Target, a bacterial response regulator receiver protein: MHILLVEDHEMNRDMLKRRLERRDFQVSVAVDGQEAIDLVESLMPDIILMDMSLPNVDGWTATRIIKANPAVNQIPIIGLTAHAMAGDRERCLEAGCNEYEIKPVDFTSLVSKIQALVEDTPL

Starting binder, a nanobody: QLQLVESGGGLVQAGGSMRLSCAASRNVDINFMGWHRQAPGKQRELVAKILDGSPAYADSVKGRFTISRDNTKNTVYLQMNSLKVEDTAVYYCAAVLEEIYKPYWGQGTQVTVSS

Predicted complex (target, then binder):
Amino acid sequence: MHILLVEDHEMNRDMLKRRLERRDFQVSVAVDGQEAIDLVESLMPDIILMDMSLPNVDGWTATRIIKANPAVNQIPIIGLTAHAMAGDRERCLEAGCNEYEIKPVDFTSLVSKIQALVEDTPL
Amino acid sequence: QLQLVESGGGLVQAGGSMRLSCAASRNVDINFMGWHRQAPGKQRELVAKILDGSPAYADSVKGRFTISRDNTKNTVYLQMNSLKVEDTAVYYCAAVLEEIYKPYWGQGTQVTVSS
Repeated sequence: MHILLVEDHEMNRDMLKRRLERRDFQVSVAVDGQEAIDLVESLMPDIILMDMSLPNVDGWTATRIIKANPAVNQIPIIGLTAHAMAGDRERCLEAGCNEYEIKPVDFTSLVSKIQALVEDTPL
Repeated sequence: QLQLVESGGGLVQAGGSMRLSCAASRNVDINFMGWHRQAPGKQRELVAKILDGSPAYADSVKGRFTISRDNTKNTVYLQMNSLKVEDTAVYYCAAVLEEIYKPYWGQGTQVTVSS
């Protein structure tokens, strides 16, 4: 299973990537929303983990752009949001997220949502 | 700047075989390479990819196509066997480098499968 992880903080990114790889996920990385947009078609990941607080193009905007592109709009997106912001669930859904997680990420919950959204994903 | 040069395309009869090559212009460590195709009037689609040595294939080509990589050269291959008319498309190579978060695309090579 191939994950595109979009996260700008190096320590958060490296820690989450390592934990996912220990679960035998393959992980590609982007560090802002524009990079995620640029990479998604070439990578064709099974799922995107999108931090919403990204520099340059933020995760909300990147999600809308990806979901507007018919070549890639079928790829599920889990939004990773800052904790305790009112309306974040509705904002994720309006941008096109399929699920969300509040940071700091509960890894067991995250993996459960990844598996539910992807199931038996072919390439 | 990294450049990708595709070769090996052309005309082939249905049931035939063809091998595409994609060579990178620099000797760099590429962690992702993929082959996409675009048939007339269709969206470009992933055909095969290799990430950290692990290949994956679109369902439409499983068992017929094989992606491989020559690690002594920055070259990826797509071996296409049992070709069908519906495999007719422009085939594009794509690559991502470990430290650069940007895709590199080749110019494309035409594959035409005649009945």

The site spans a target helix running through E35, D38, L39, E41, S42 and L43, strand residues including H2, Q26 and V29, and loop residues such as D24 and M44. The nanobody meets it with all three CDR loops and part of its framework.

Numbering is sequential along each chain, with no antibody scheme. Residues below belong to the binder unless marked as the target's. Each trial is compared with the parent sequence, the best design so far. All structures are computed, and each swap's effect is inferred from a score for the modelled interface, not measured.

Trial 1. What do F32->R in CDR1 and Y57->H in CDR2 do together?

Result: Predicted binding is weaker. F32 rests against target H2, S42 and L43, whereas arginine hydrogen bonds to target S28 and the backbone of target V27, perhaps a poor exchange. Y101 also loses target V31. Position 57 makes no consistent contact either way.

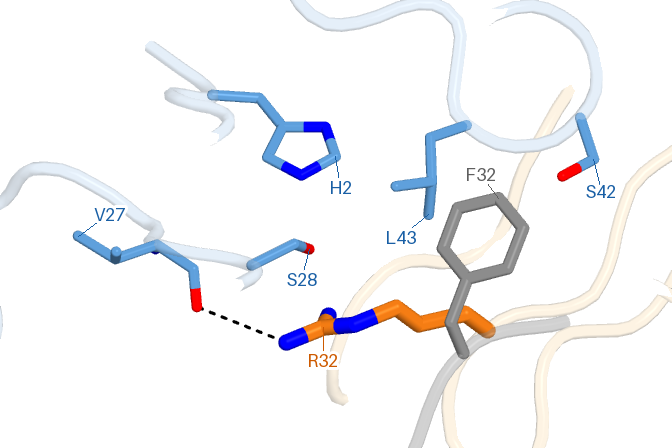
F32->R beside target H2, V27, S28, S42 and L43, with the old side chain gray, the new one orange and the target blue. Dashes in these pictures mark polar contacts in a single prediction; the text follows the consensus of the predictions, so the two can differ.

Trial 2. How does F32->V fare with A56->Y in CDR2?

Result: The pair is far inferior by the score, and the binder cannot be placed reliably. A56 had no lasting contact, so suspicion falls on valine being too small to replace the ring, though neither swap is isolated.

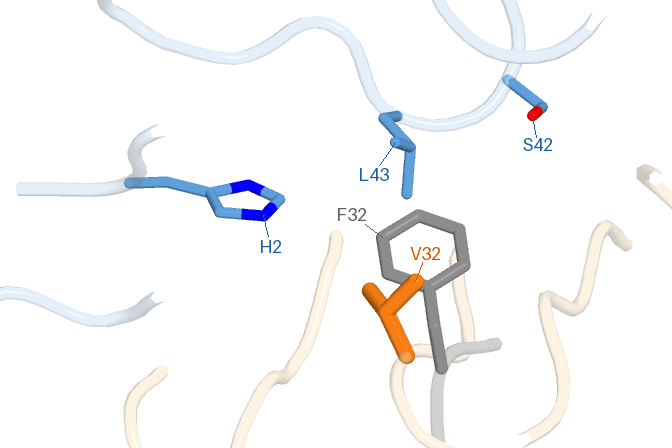
F32->V with target H2, S42 and L43.

Trial 3. What follows from S54->R alone, in CDR2?

Result: The predicted effect is positive, and R54 joins the parent sequence. Serine only grazed target Q26. The longer, positively charged arginine lies against that residue and forms a salt bridge with target D24, which probably explains the gain.

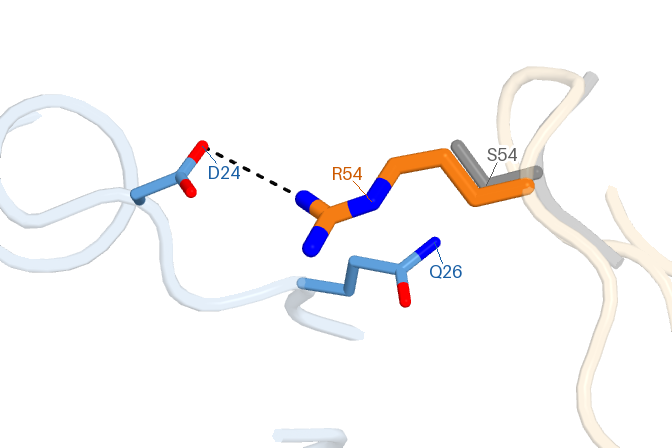
S54->R with target D24 and Q26.

Trial 4. What happens when R54->P accompanies Y101->W in CDR3?

Result: Predicted binding is much weaker. Tryptophan keeps tyrosine's contacts with target V29, V31 and E35. Proline gives up the salt bridge to target D24, and the backbone hydrogen bond to target Q26 shifts from L51 to P54. That suggests a disturbed CDR2, without clearing tryptophan.

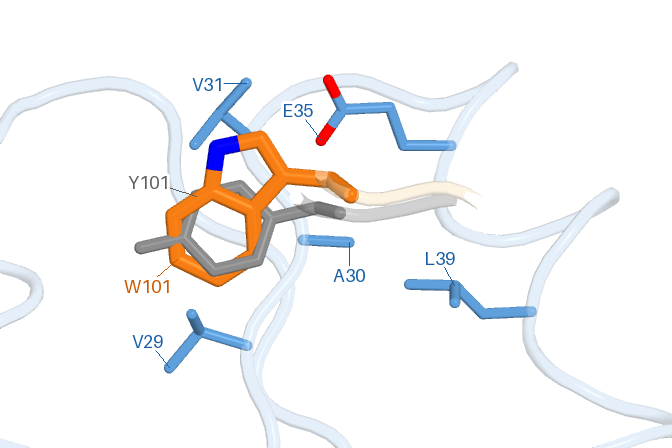
Y101->W with target V29, V31, E35 and L39.

Trial 5. What about Y101->H and K102->W, neighbours in CDR3?

Result: The combination is predicted to be strongly deleterious. Histidine hydrogen bonds to target E35 but leaves target V29 and V31. K102 brushed target L39, while tryptophan leans on target D38. Elsewhere, H36 gains a bond to the backbone of target E41, but R44 loses its salt bridge to that residue and F32 loses target H2, suggesting a shifted fit.

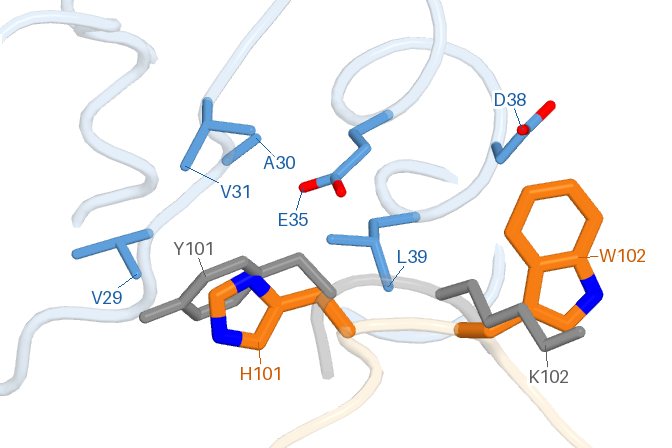
Y101->H and K102->W with target V29, V31, E35, D38 and L39.

Trial 6. How does the design respond to K49->Q and L51->A in CDR2?

Result: The predicted effect is strongly negative, with no trustworthy pose. K49 hydrogen bonded to target H2 and the backbone of target L43 and M44, while L51 lay against target H2 and Q26. Glutamine lacks the charge that suits backbone carbonyls at a helix end, and alanine offers little surface. Either could matter.

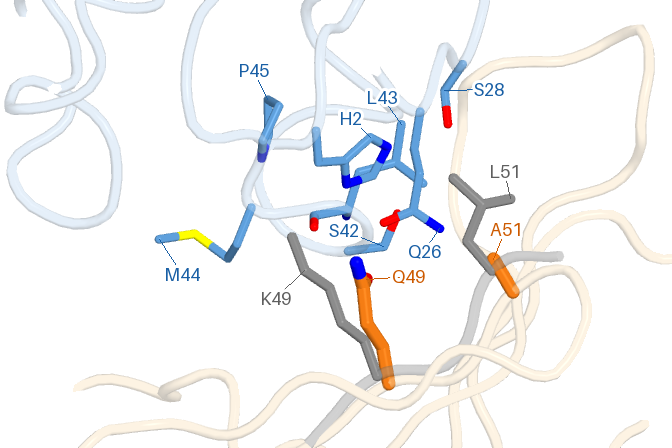
K49->Q and L51->A, overlaid on the parent's pose, with target H2, Q26, L43 and M44.

Trial 7. What comes of pairing F32->R with R54->G?

Result: This variant is far inferior by the score, and its placement is uncertain. It removes both the ring that met target H2, S42 and L43 and the side chain that reached target D24, so two losses may be adding up.

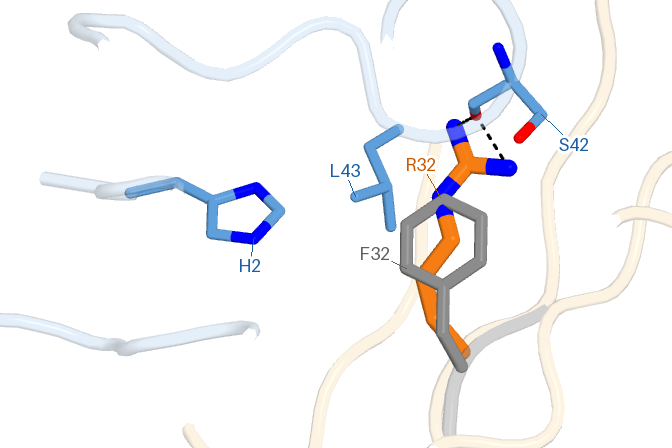
F32->R with target H2, S42 and L43.

Trial 8. What is the effect of F32->K with K102->Q?

Result: Predicted binding is far weaker, and no dependable pose emerges. K102 only skimmed target L39, so the likelier cause is a flexible, charged side chain replacing the ring beside hydrophobic target L43.

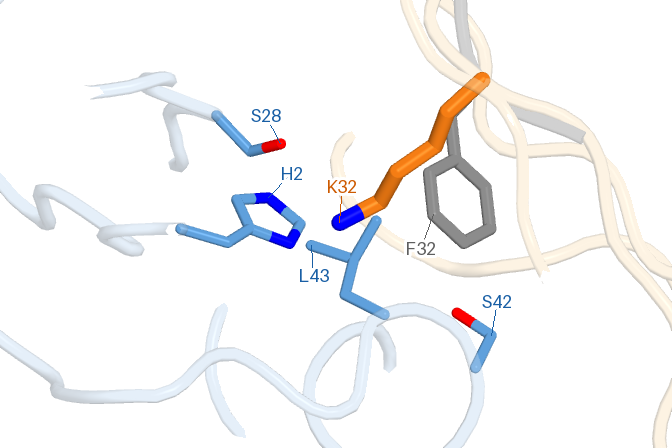
F32->K, overlaid on the parent's pose, with target H2, S28, S42 and L43.

Trial 9. What does F32->I do on its own?

Result: The swap is predicted to be highly deleterious. Isoleucine keeps target L43 but loses target H2 and S42, and a new contact between V96 and target L43 does not compensate. Hydrophobicity alone seems insufficient without the ring's breadth and reach.

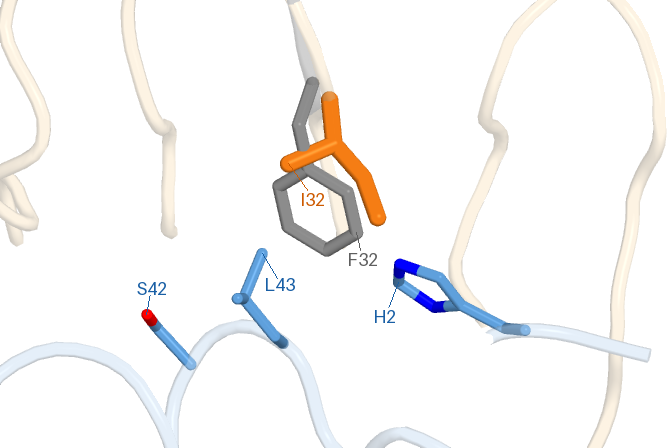
F32->I with target H2, S42 and L43.

Trial 10. How do R54->K and Y101->N compare with the parent sequence?

Result: The variant is superior by the score, and both swaps carry forward. Asparagine gives up packing against target V29 and V31 but hydrogen bonds to target E35 and the backbone of target V29. Lysine keeps target Q26 without bridging to target D24. W105 gains target E41, and F32 loses target H2. Asparagine's bonds plausibly outweigh the losses, but the credit cannot be separated.

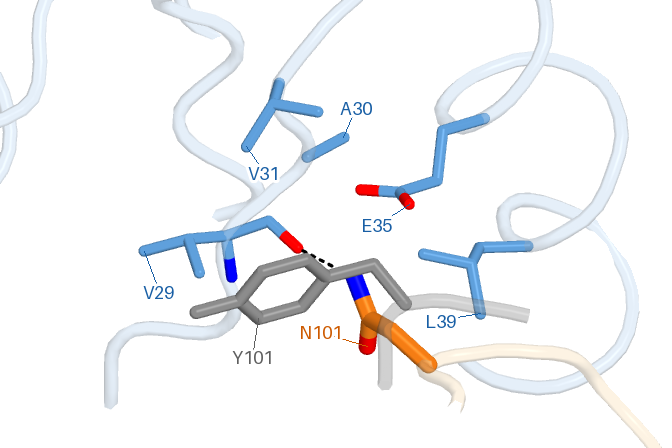
Y101->N with target V29, V31, E35 and L39.

Trial 11. Where do K49->L and N101->R lead?

Result: They lead to much weaker predicted binding, with no reliable model of the complex. Leucine cannot make lysine's hydrogen bonds to target H2, L43 and M44, and arginine may be too long to link target V29 and E35 as asparagine did.

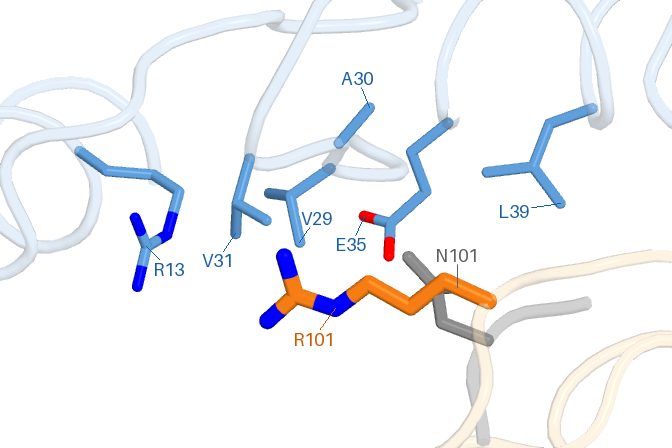
N101->R, overlaid on the parent's pose, with target R13, V29, V31 and E35.

Trial 12. What happens with F32->T and, in CDR3, A94->D?

Result: The predicted effect is sharply negative, leaving the pose in doubt. Threonine removes the ring from target S42 and L43. Aspartate replaces an alanine that just reached target S42, possibly burying an unpaired charge.

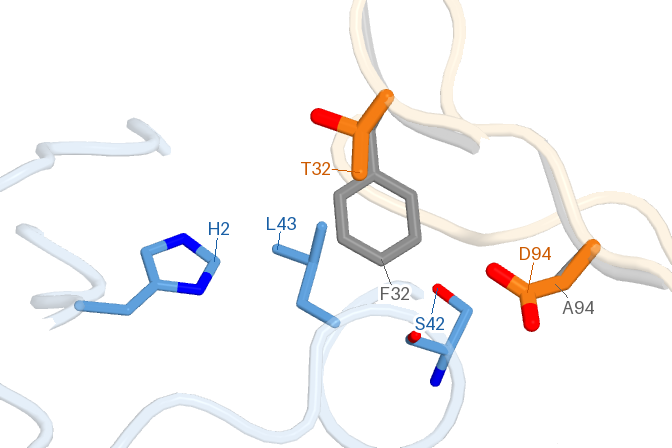
F32->T and A94->D, overlaid on the parent's pose, with target H2, S42 and L43.

Trial 13. How does F32->L fare alongside V96->Y in CDR3?

Result: By the score it is far inferior, and the binder finds no convincing position. Leucine may not match the ring's fit against target S42 and L43, while tyrosine may crowd target L39, where the compact valine sat.

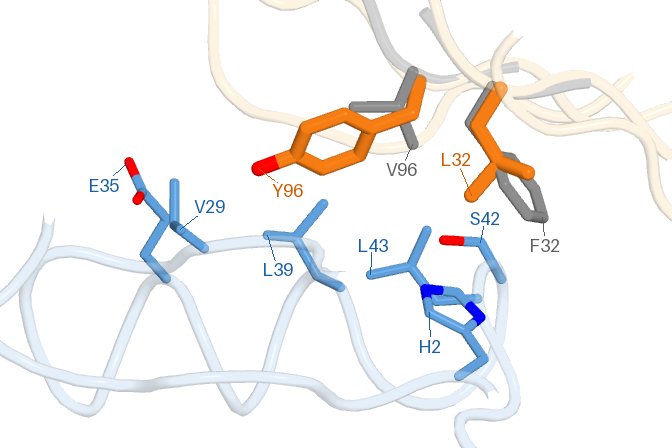
V96->Y and F32->L, overlaid on the parent's pose, with target H2, L39, S42 and L43.

Trial 14. What follows from K54->R with I100->T in CDR3?

Result: Predicted binding is stronger, and both swaps enter the parent sequence. Arginine restores the salt bridge to target D24 while staying against target Q26, and F32 regains target H2. Position 100 only brushes target E35 before and after. Arginine is the likelier contributor, in line with trial 3, though threonine is not tested alone.

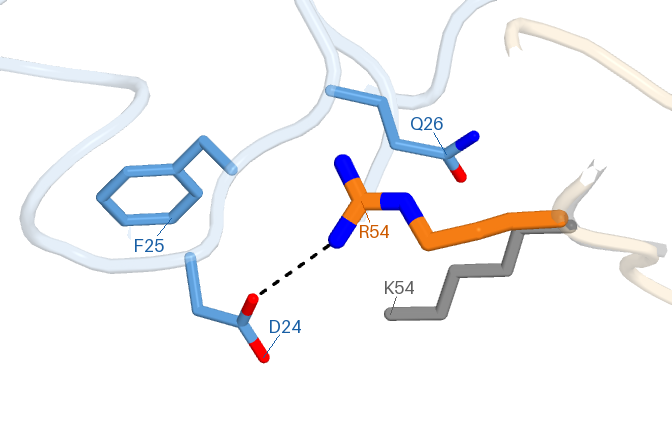
K54->R with target D24, F25 and Q26.

Trial 15. What do A94->I and N101->L do together?

Result: They are predicted to be strongly deleterious. Isoleucine makes fuller contact with target S42. Leucine touches target V29 but cannot make asparagine's hydrogen bonds to that residue or to target E35. W105 gains a bond to target S42 and loses target E41, and K49 no longer packs against target H2.

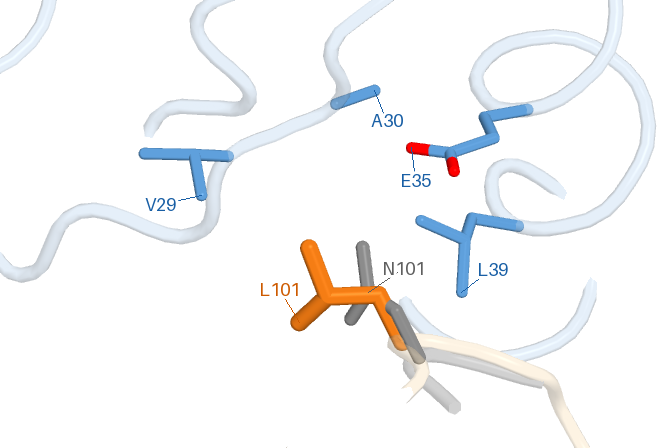
N101->L with target V29, A30, E35 and L39.

Trial 16. What does A94->I do by itself?

Result: It is predicted to be roughly neutral, and the parent sequence keeps alanine. Isoleucine settles against target S42, W105 hydrogen bonds to that serine, and L51 adds packing with target Q26. The extra contacts do not explain why so little changes. The comparison does point to N101->L as the main cost in trial 15.

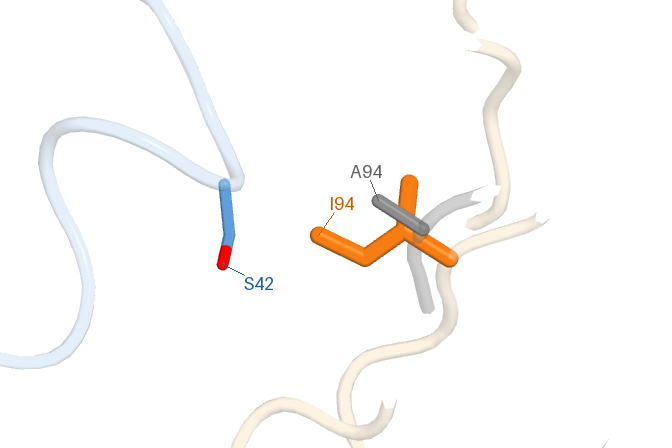
A94->I with target S42.

Trial 17. What is the outcome of L51->N with P103->Q in CDR3?

Result: Predicted binding is much weaker. Asparagine hydrogen bonds to target Q26, but neither it nor F32 now rests on target H2. Proline lay against target D38 and L39. Glutamine keeps the latter and bonds to target S42 and the backbone of target D38. The new bonds apparently cannot repay lost packing or loop rigidity.

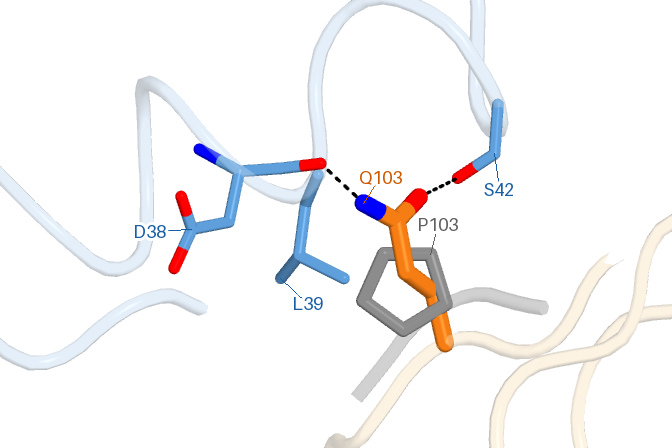
P103->Q with target D38, L39 and S42.

Trial 18. How do R54->G and N101->T fare?

Result: The predicted effect is strongly negative. Glycine loses target D24 and Q26, and the backbone bond to target Q26 moves from L51 to G53. Threonine bonds to target E35 but misses the backbone of target V29. Both swaps may contribute, even though D52 no longer sits near the like charge of target E21.

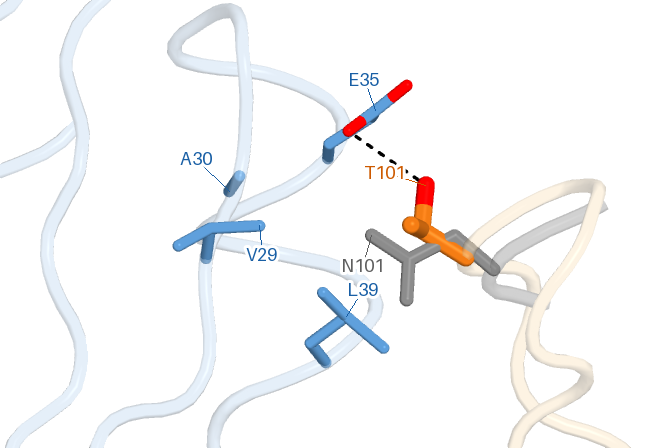
N101->T with target V29, A30, E35 and L39.

The best design overall comes from trial 14 and differs from the start by S54->R, I100->T and Y101->N. It is far superior to the start by the score, and its interface is modelled with confidence.

Final sequence: QLQLVESGGGLVQAGGSMRLSCAASRNVDINFMGWHRQAPGKQRELVAKILDGRPAYADSVKGRFTISRDNTKNTVYLQMNSLKVEDTAVYYCAAVLEETNKPYWGQGTQVTVSS

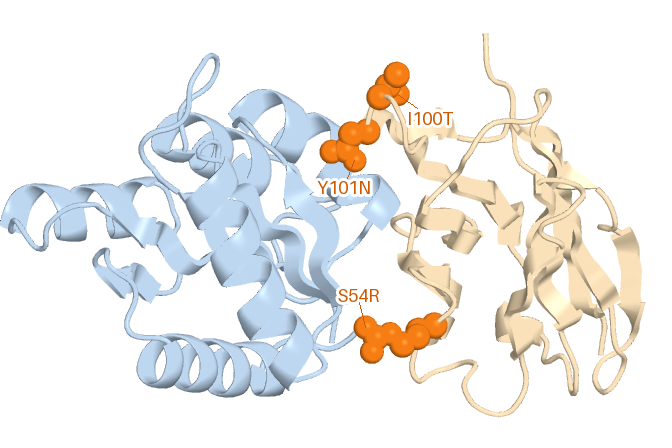
The whole final complex, with the target pale blue, the binder pale orange and side chains that differ from the start as orange spheres.

The predictions favor a binder with phenylalanine at 32, spread across target H2, S42 and L43, and arginine at 54, reaching target D24 and Q26. At 101 they favor asparagine, whose short amide bonds to both target E35 and the backbone of target V29. They also support keeping the charged hydrogen bond donor K49 and the nonpolar L51, V96 and P103, although that evidence comes only from paired swaps. Framework residues H36, R44, L46 and W105 cover target E41 through M44 but are never varied.

The changes to avoid, by these predictions, are aliphatic or polar replacements at 32, glycine or proline at 54, and side chains at 101 that give up asparagine's pair of bonds. Position 94 tolerates isoleucine without benefit, a reminder that added contacts need not strengthen predicted binding.